Biochemist: A phenylalanine on a helix stands out at this site on a bacterial polymerase nucleotidyl transferase domain-containing protein. The binder is a nanobody, numbered sequentially rather than by an antibody scheme.

The target: MRRTDILNVLRQHLPMLRERFGVRELAVFGSTARDEASDRSDIDVLVTFETGAHVGFFKLAELKDFLEGALGMPVDLLTPASLHPRIRDRVLKEAVRAG

The starting nanobody: QVQLVESGGGLVQAGDSLRLACAASGITSSDFVLGWFRQAPGKEREYIARIFWSGGSTYYADSVKGRYTISRDNAKNTAYLQMNSLKPEDTANYYCAALGADTSSLRTSLRRYWGQGTQVTVSS

Co-folded model of the target and the binder:
Amino acid sequence: MRRTDILNVLRQHLPMLRERFGVRELAVFGSTARDEASDRSDIDVLVTFETGAHVGFFKLAELKDFLEGALGMPVDLLTPASLHPRIRDRVLKEAVRAG
Amino acid sequence: QVQLVESGGGLVQAGDSLRLACAASGITSSDFVLGWFRQAPGKEREYIARIFWSGGSTYYADSVKGRYTISRDNAKNTAYLQMNSLKPEDTANYYCAALGADTSSLRTSLRRYWGQGTQVTVSS
Repeated sequence: MRRTDILNVLRQHLPMLRERFGVRELAVFGSTARDEASDRSDIDVLVTFETGAHVGFFKLAELKDFLEGALGMPVDLLTPASLHPRIRDRVLKEAVRAG
Repeated sequence: QVQLVESGGGLVQAGDSLRLACAASGITSSDFVLGWFRQAPGKEREYIARIFWSGGSTYYADSVKGRYTISRDNAKNTAYLQMNSLKPEDTANYYCAALGADTSSLRTSLRRYWGQGTQVTVSS
């Protein structure tokens, strides 16, 4: 899938993701953001949640499964907090927002 | 290291039942999911069922809902998939999968681990 195709799928689902999962923002990063991903690459997705949202294992697992179903590809789902401080600023700067 | 071993696949007639098992080892937290995917020839892999290890919450794809039941045995770290009223379209490689935290020096994410797969063939 091209970067534009991935972003369009994410944008299509964003209203429901906001309502059901409390998603504030979604972005792609890594090889997907550079439009260099192969057909076997995981899609690197960065998610932020509404302030005060409860974010535990169950929510992240359900969101990952939903995104994989919608995209038909494996998704590596991360939050800014799950990034090592050493790379966090670089990842946040390279990320391409879906909305 | 997480390892998943499937068993219980085989050749059966339409209408028959089969029970698949997935024995998990190397999992150190109750925060994980065991589940089943299947892939028929020429088709994309389908997520069909899963169970959260903590709390036992389940999910089923519409294609199998009402016919398949996922369960767990905490003492054996094993998930089971009971498949009833099997149809020829259920013919596929069935893969056990685990989803759990994977920590690295650069990022922490959920990682999916895969079994080798077991073939289920349903003849009419």

Structural biologist: Every structure and binding effect here is computed, so each is a plausible guess rather than a measurement.

Biochemist: What does L99D/A101Y do? In CDR3, Leu99 rests against the target's Ala61 and Lys64, while Ala101 has no lasting contact.

Structural biologist: The design is predicted to bind far worse, with no reliable placement on the target. Trading a hydrophobic contact for a charge may be costly in this parent, but the mutations aren't separated.

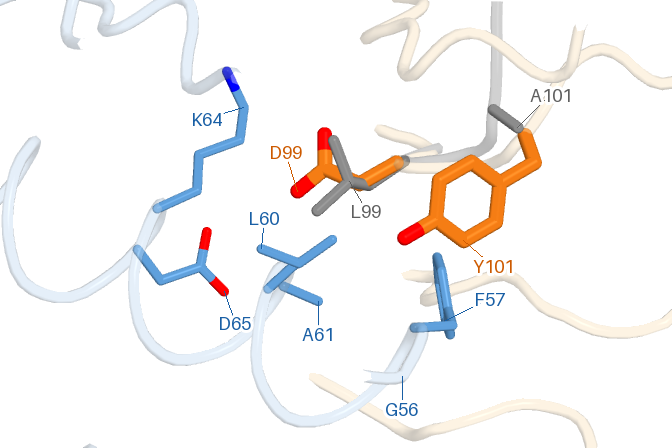
L99D/A101Y overlaid on the parent's pose near target Phe57, Ala61 and Lys64, with old side chains gray, new ones orange and target residues blue. In every panel, a dashed line is a polar contact in that particular model; the text follows the consensus of the predictions, so the two can differ.

Biochemist: And F52G/L99D? Besides Leu99, that replaces CDR2's Phe52, which touches target Phe57, Phe58, Ala61 and Glu62.

Structural biologist: It is strongly disfavored by the calculation, and its position is uncertain. The starting interface perhaps can't spare both hydrophobic side chains.

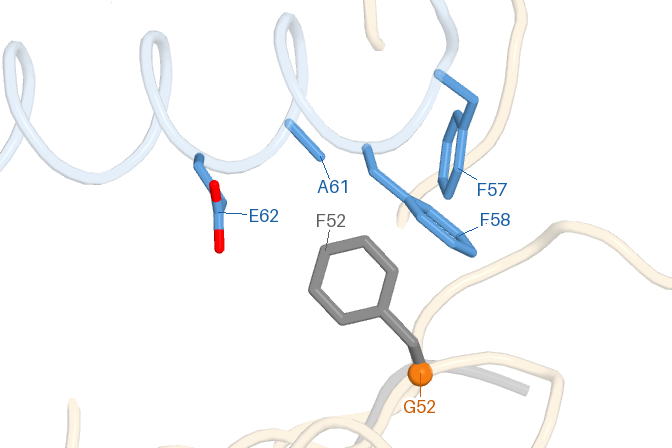
F52G overlaid on the parent's pose beside target Phe57, Phe58 and Glu62.

Biochemist: What about L106I/S109T in CDR3? Leu106 makes a backbone hydrogen bond with target His84 and touches Ile87; Ser109 hydrogen-bonds to target Asp76 and touches Leu78.

Structural biologist: It is a much poorer predicted binder, without a dependable pose. Both new side chains branch close to the backbone, which might crowd the loop.

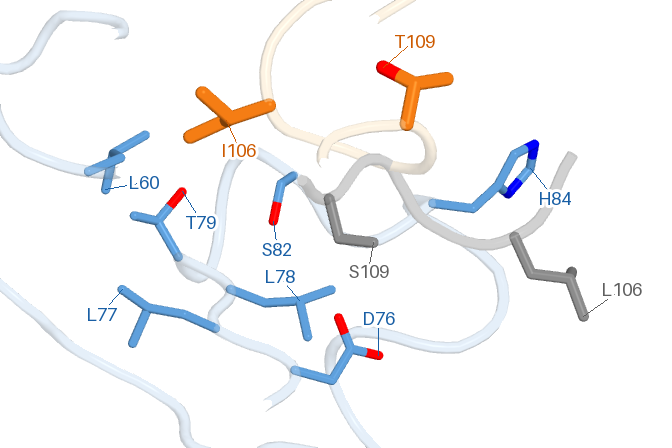
L106I/S109T overlaid on the parent's pose near target Asp76, Leu78 and His84.

Biochemist: How does G100A/L110I fare? In CDR3, Gly100 grazes target Phe57, and Leu110 lies against target Phe57, Leu60, Ala61 and Lys64.

Structural biologist: It is predicted to bind better and becomes the parent. Ile110 keeps those contacts and adds a backbone hydrogen bond to target Lys64, while Ala100 still only grazes. The binder's Val33 shifts from target Phe57 to Phe58, and its Phe52 leaves target Ala61. Isoleucine may seat the loop better, or alanine may stiffen it.

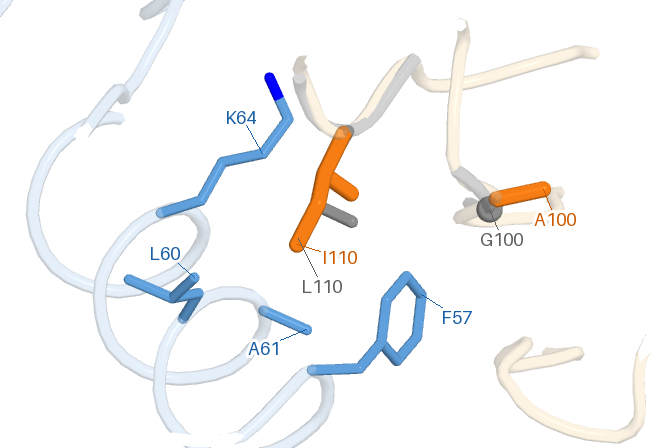
G100A/L110I beside target Phe57, Leu60, Ala61 and Lys64.

Biochemist: And D31E/F52G? CDR1's Asp31 touches target Phe57, and Phe52 now leans on target Phe58 and Glu62.

Structural biologist: The pair is predicted to be very harmful, and no clear pose emerges. This parent may still depend on the ring at 52.

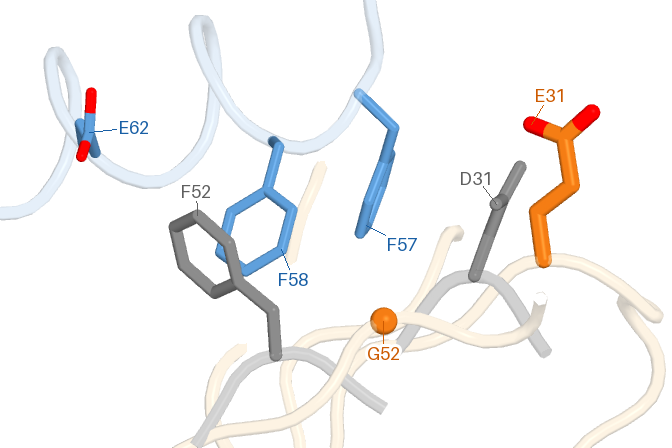
D31E/F52G near target Phe57, Phe58 and Glu62.

Biochemist: What of L106G/R112Y? Leu106 sits against target His84 and Ile87, and CDR3's Arg112 forms salt bridges with target Asp65 and Glu68.

Structural biologist: It is predicted to bind much worse and can't be placed reliably. Glycine removes a hydrophobic side chain and tyrosine removes a positive charge; either loss could be responsible.

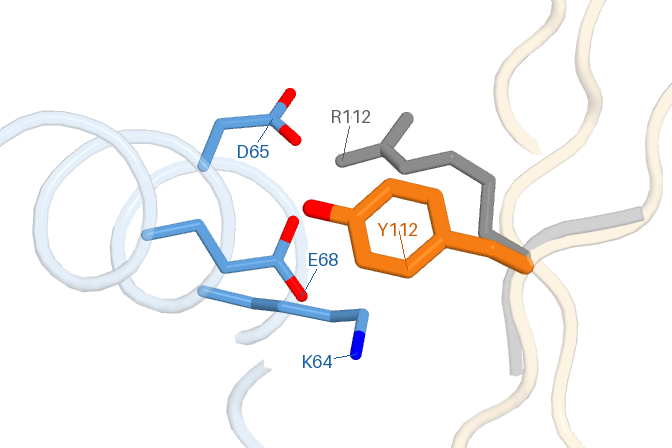
R112Y overlaid on the parent's pose near target Lys64, Asp65 and Glu68.

Biochemist: And F52D/S54T? Both CDR2 residues touch target Phe58, with Phe52 also reaching target Glu62.

Structural biologist: This is a poorer predicted binder. Asp52 still meets target Phe58, but Thr54 makes no stable contact. The binder also loses hydrogen bonds from Tyr47 to target Asp65 and from Thr108 to target Ser82, plus Ile110's contact with target Ala61. An acid may sit badly near the target's Glu62.

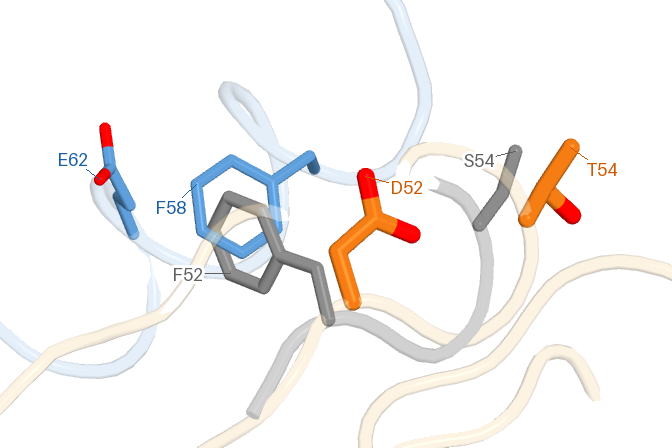
F52D/S54T beside target Phe58 and Glu62.

Biochemist: What does R107S/T108G do? In CDR3, Arg107 bridges to target Asp44 and Asp76 while lying against Phe29, Leu78 and Leu83. Thr108 pairs its backbone with that of target Ser82.

Structural biologist: The calculation strongly disfavors it and finds no convincing pose. Serine probably can't replace an arginine that suits both the acids and their hydrophobic surroundings, and glycine may loosen the backbone pairing.

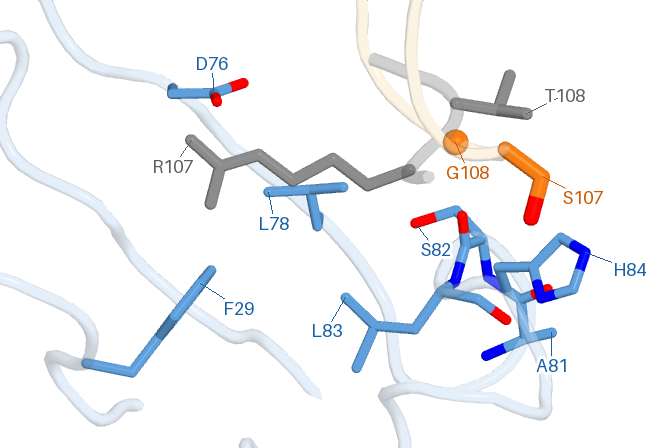
R107S/T108G overlaid on the parent's pose near target Phe29, Asp76 and Ser82.

Biochemist: How about D31E/F32M/A101Y/T103Y? Asp31 touches target Phe57, which Phe32 and Ala101 only brush. Phe32 also brushes target Phe58, and CDR3's Thr103 has no regular partner.

Structural biologist: This design is favored by the calculation and becomes the parent. Tyr101 now rests on target Phe57, while the other mutated positions behave as before. That aromatic contact is a plausible reason, though it isn't isolated.

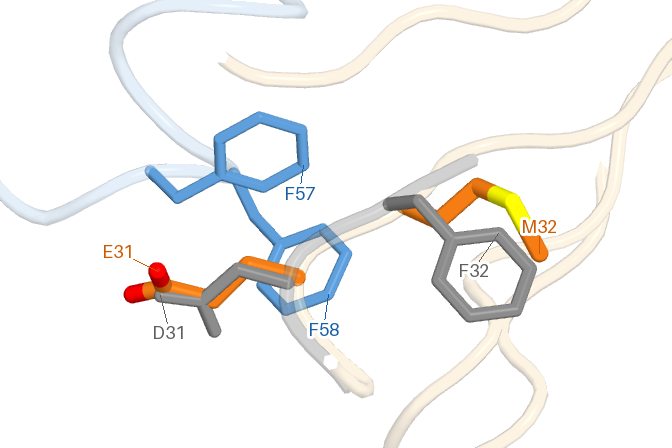
D31E/F32M beside target Phe57 and Phe58.

Biochemist: And V33D/Y101F? CDR1's Val33 now touches target Phe57 and Phe58, sharing the former with Tyr101.

Structural biologist: It is predicted to bind far worse, with its placement unresolved. A charge against those aromatic rings seems the likelier problem, although tyrosine's hydroxyl goes too.

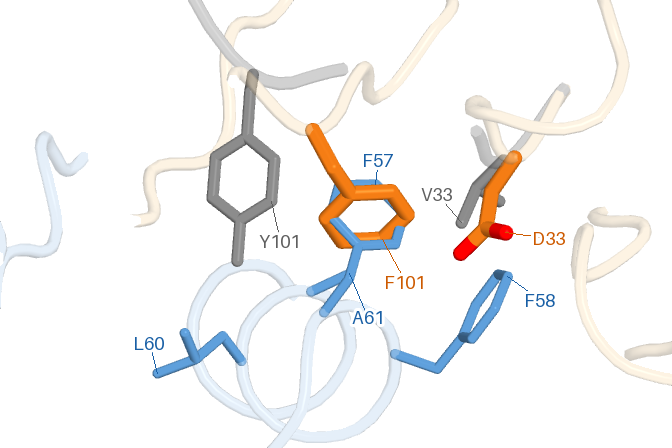
V33D/Y101F overlaid on the parent's pose near target Phe57 and Phe58.

Biochemist: What about Y101V/S109F? Tyr101 meets target Phe57, and Ser109 hydrogen-bonds to target Asp76 beside Leu78.

Structural biologist: It is a far poorer predicted binder. Val101 still reaches target Phe57, but Phe109 presses on target Asp76 without the hydrogen bond, and Ile110 loses its bond to target Lys64. A bulky ring probably fits poorly where a small hydroxyl serves the acid.

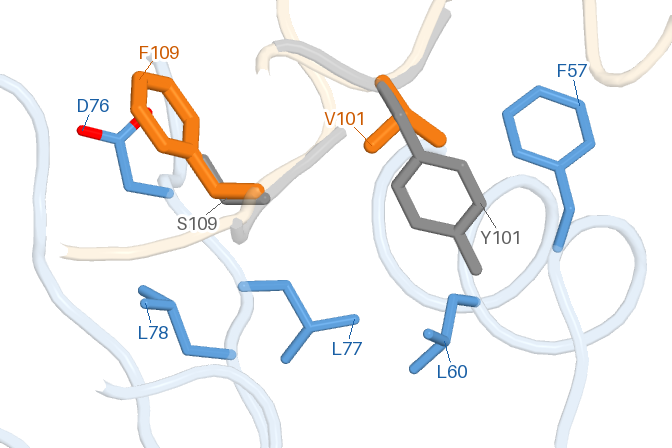
Y101V/S109F near target Phe57, Asp76 and Leu78.

Biochemist: And F52G/W53M? Phe52 contacts target Phe58 and Glu62, and its neighbour Trp53 skims that same phenylalanine.

Structural biologist: The pair is predicted to be helpful and is carried forward. Gly52 hardly reaches target Phe58, and Met53 has no lasting contact. The binder's Arg50 and Ser57 now lie against that ring as its Ser54 leaves. Thr108 settles against target Ser82, while framework Tyr47 lets go of target Asp65. CDR2 seems to repack, perhaps helped by Met53 or the inherited mutations, which would explain why F52G fares differently here.

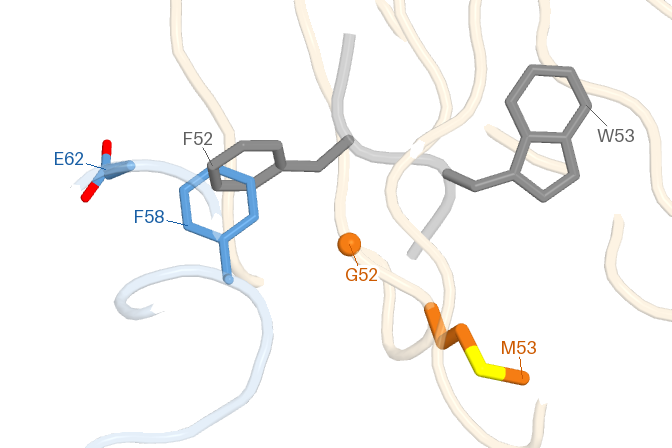
F52G/W53M beside target Phe58 and Glu62.

Biochemist: What does M32I/S57D/L106I/I110T do? Met32 brushes target Phe57, Ser57 meets target Phe58, Leu106 touches target His84 and Ile87, and Ile110 covers target Phe57, Leu60 and Lys64.

Structural biologist: It is heavily disfavored by the calculation, with no trustworthy pose. More polar residues facing hydrophobic surfaces could explain that, as could branching at 106.

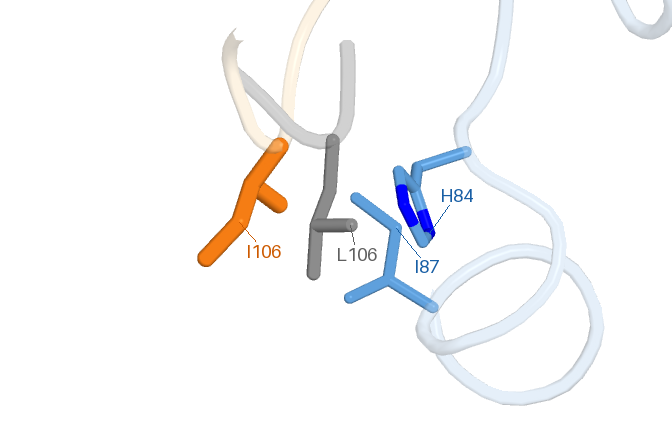
L106I near target His84 and Ile87.

Biochemist: And G55V/L99D? CDR2's Gly55 has no consistent contact, and Leu99 still rests on target Ala61 and Lys64.

Structural biologist: It is a better predicted binder and becomes the parent. Val55 gains no partner, and Asp99 sits near the like charge of target Asp65, so the contacts don't explain the gain. L99D's effect apparently depends on the surrounding sequence.

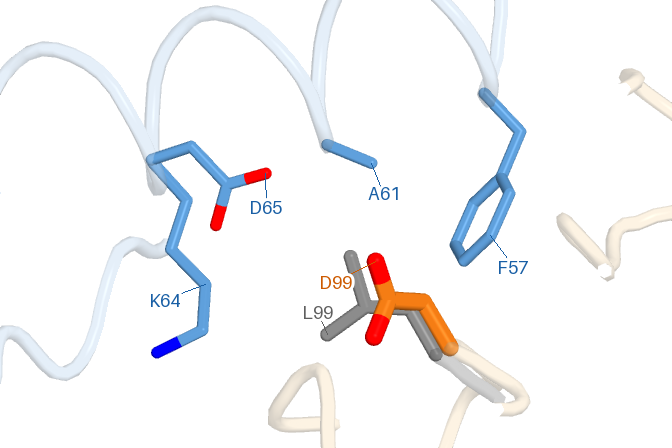
L99D near target Ala61, Lys64 and Asp65.

Biochemist: How does A100S/L106K fare? Ala100 grazes target Phe57, and Leu106 now lies against target His84, Arg86 and Ile87.

Structural biologist: It is predicted to be very harmful, leaving the pose uncertain. Lysine would bring positive charge near the target's Arg86 and probably replaces leucine's packing poorly.

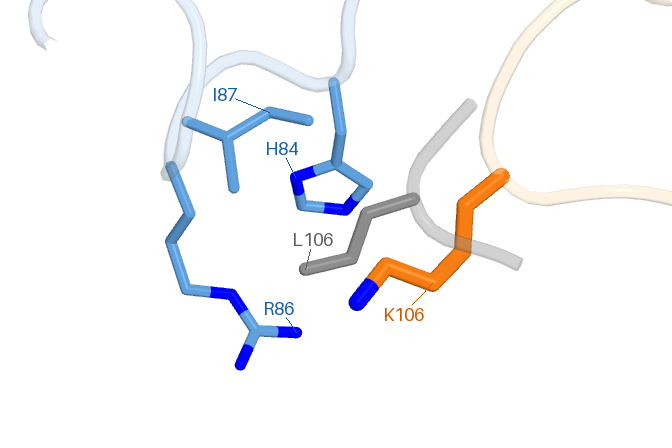
L106K beside target His84, Arg86 and Ile87.

Biochemist: What of A100F/Y101I? Both positions face target Phe57, Ala100 glancingly and Tyr101 more fully.

Structural biologist: The design is predicted to bind much worse and has no settled placement. There may be no room for a ring at 100, or isoleucine may be a poor substitute for the ring at 101.

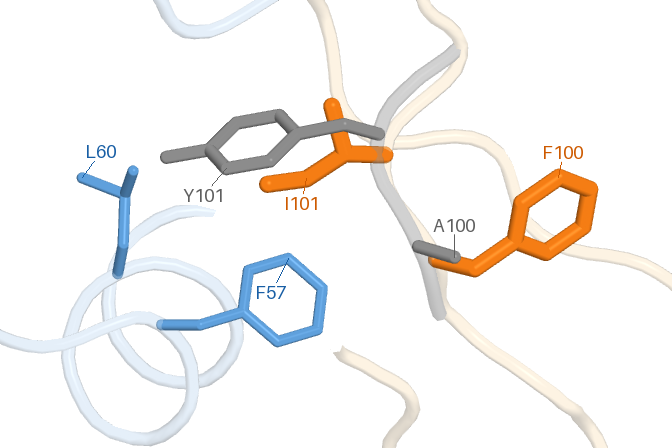
A100F/Y101I near target Phe57 and Leu60.

Biochemist: And R50F/S57Y? Both CDR2 residues touch target Phe58, and Arg50 forms a salt bridge with target Glu62.

Structural biologist: The calculation strongly disfavors it, and the pose is unreliable. Losing the salt bridge is a likely cost, and the new rings may crowd each other.

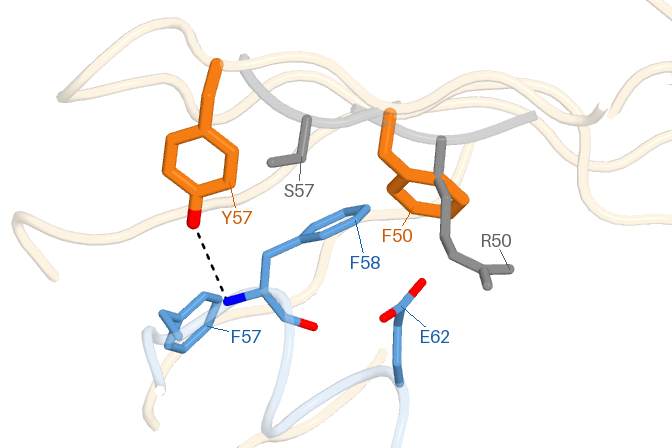
R50F/S57Y near target Phe57, Phe58 and Glu62.

Biochemist: What about R50I/S57G, replacing those same partners of target Phe58 and Glu62?

Structural biologist: It is also a much poorer predicted binder with no clear pose. Crowding alone is unlikely to explain both designs, which points toward the lost arginine, although the binder's Ser57 changes each time.

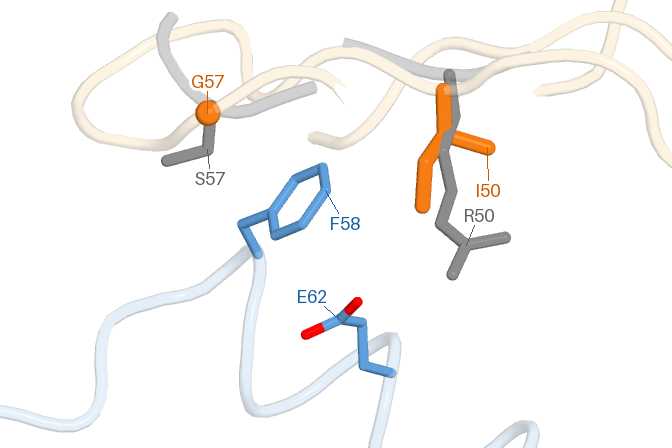
R50I/S57G overlaid on the parent's pose beside target Phe58 and Glu62.

Biochemist: And E31D/I110L? Glu31 touches target Phe57, and Ile110 sits against target Phe57, Leu60 and Lys64.

Structural biologist: It is predicted to bind far worse and can't be positioned with confidence. Both mutations restore starting residues of similar chemistry, so this parent may depend on exact side-chain length or branching.

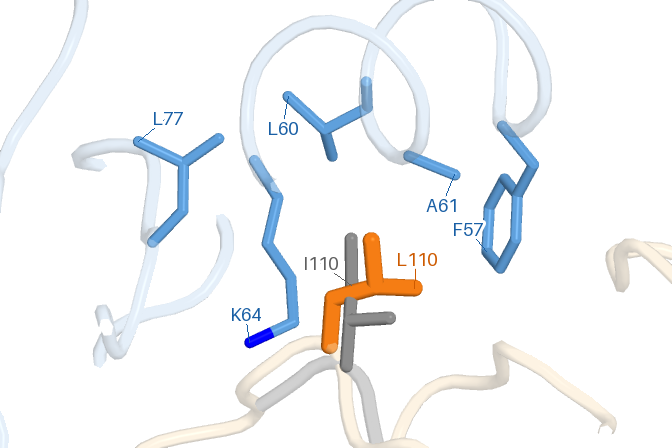
I110L beside target Phe57, Leu60 and Lys64.

Biochemist: Which design comes out best overall?

Structural biologist: The one that adds G55V/L99D to G100A/L110I, D31E/F32M/A101Y/T103Y and F52G/W53M. It is predicted to bind far better than the start, with a confidently modelled interface.

Its sequence: QVQLVESGGGLVQAGDSLRLACAASGITSSEMVLGWFRQAPGKEREYIARIGMSVGSTYYADSVKGRYTISRDNAKNTAYLQMNSLKPEDTANYYCAADAYDYSSLRTSIRRYWGQGTQVTVSS

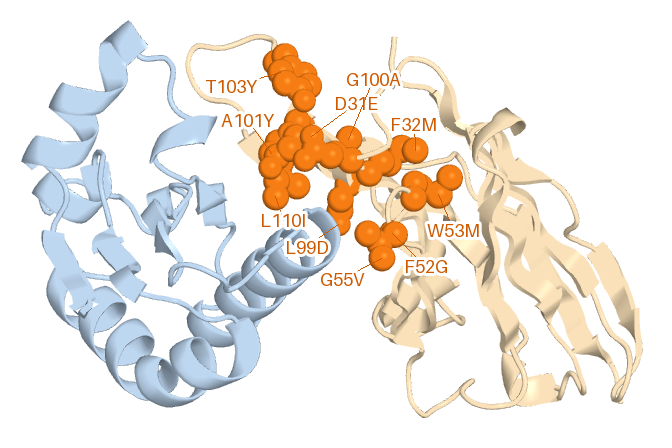
The whole final complex, with the target pale blue, the binder pale orange and side chains that differ from the start as orange spheres.

Biochemist: So what does this target want from a binder?

Structural biologist: The predictions favor covering the target's Phe57 and Phe58. The binder surrounds the first with Glu31, hydrophobic Val33 and Ile110, and aromatic Tyr101. It meets the second with Val33, a small Ser57 and Arg50, whose charge also pairs with target Glu62.

Along CDR3, they favor leucine at 106 against target His84 and Ile87, backbone hydrogen bonds from 106 and 108 to target His84 and Ser82, and a small hydroxyl at 109 for target Asp76. Arginine at 107 answers target Asp44 and Asp76, and arginine at 112 answers target Asp65.

They disfavor designs that remove those arginines, put charge at 33 or 106, make 110 polar, or add bulk at 100 or 109. Even conservative swaps at 106 and 110 deserve caution, while Gly52 and Asp99 are favored only in some backgrounds. Because every design changes several residues, each preference for a single position remains an inference.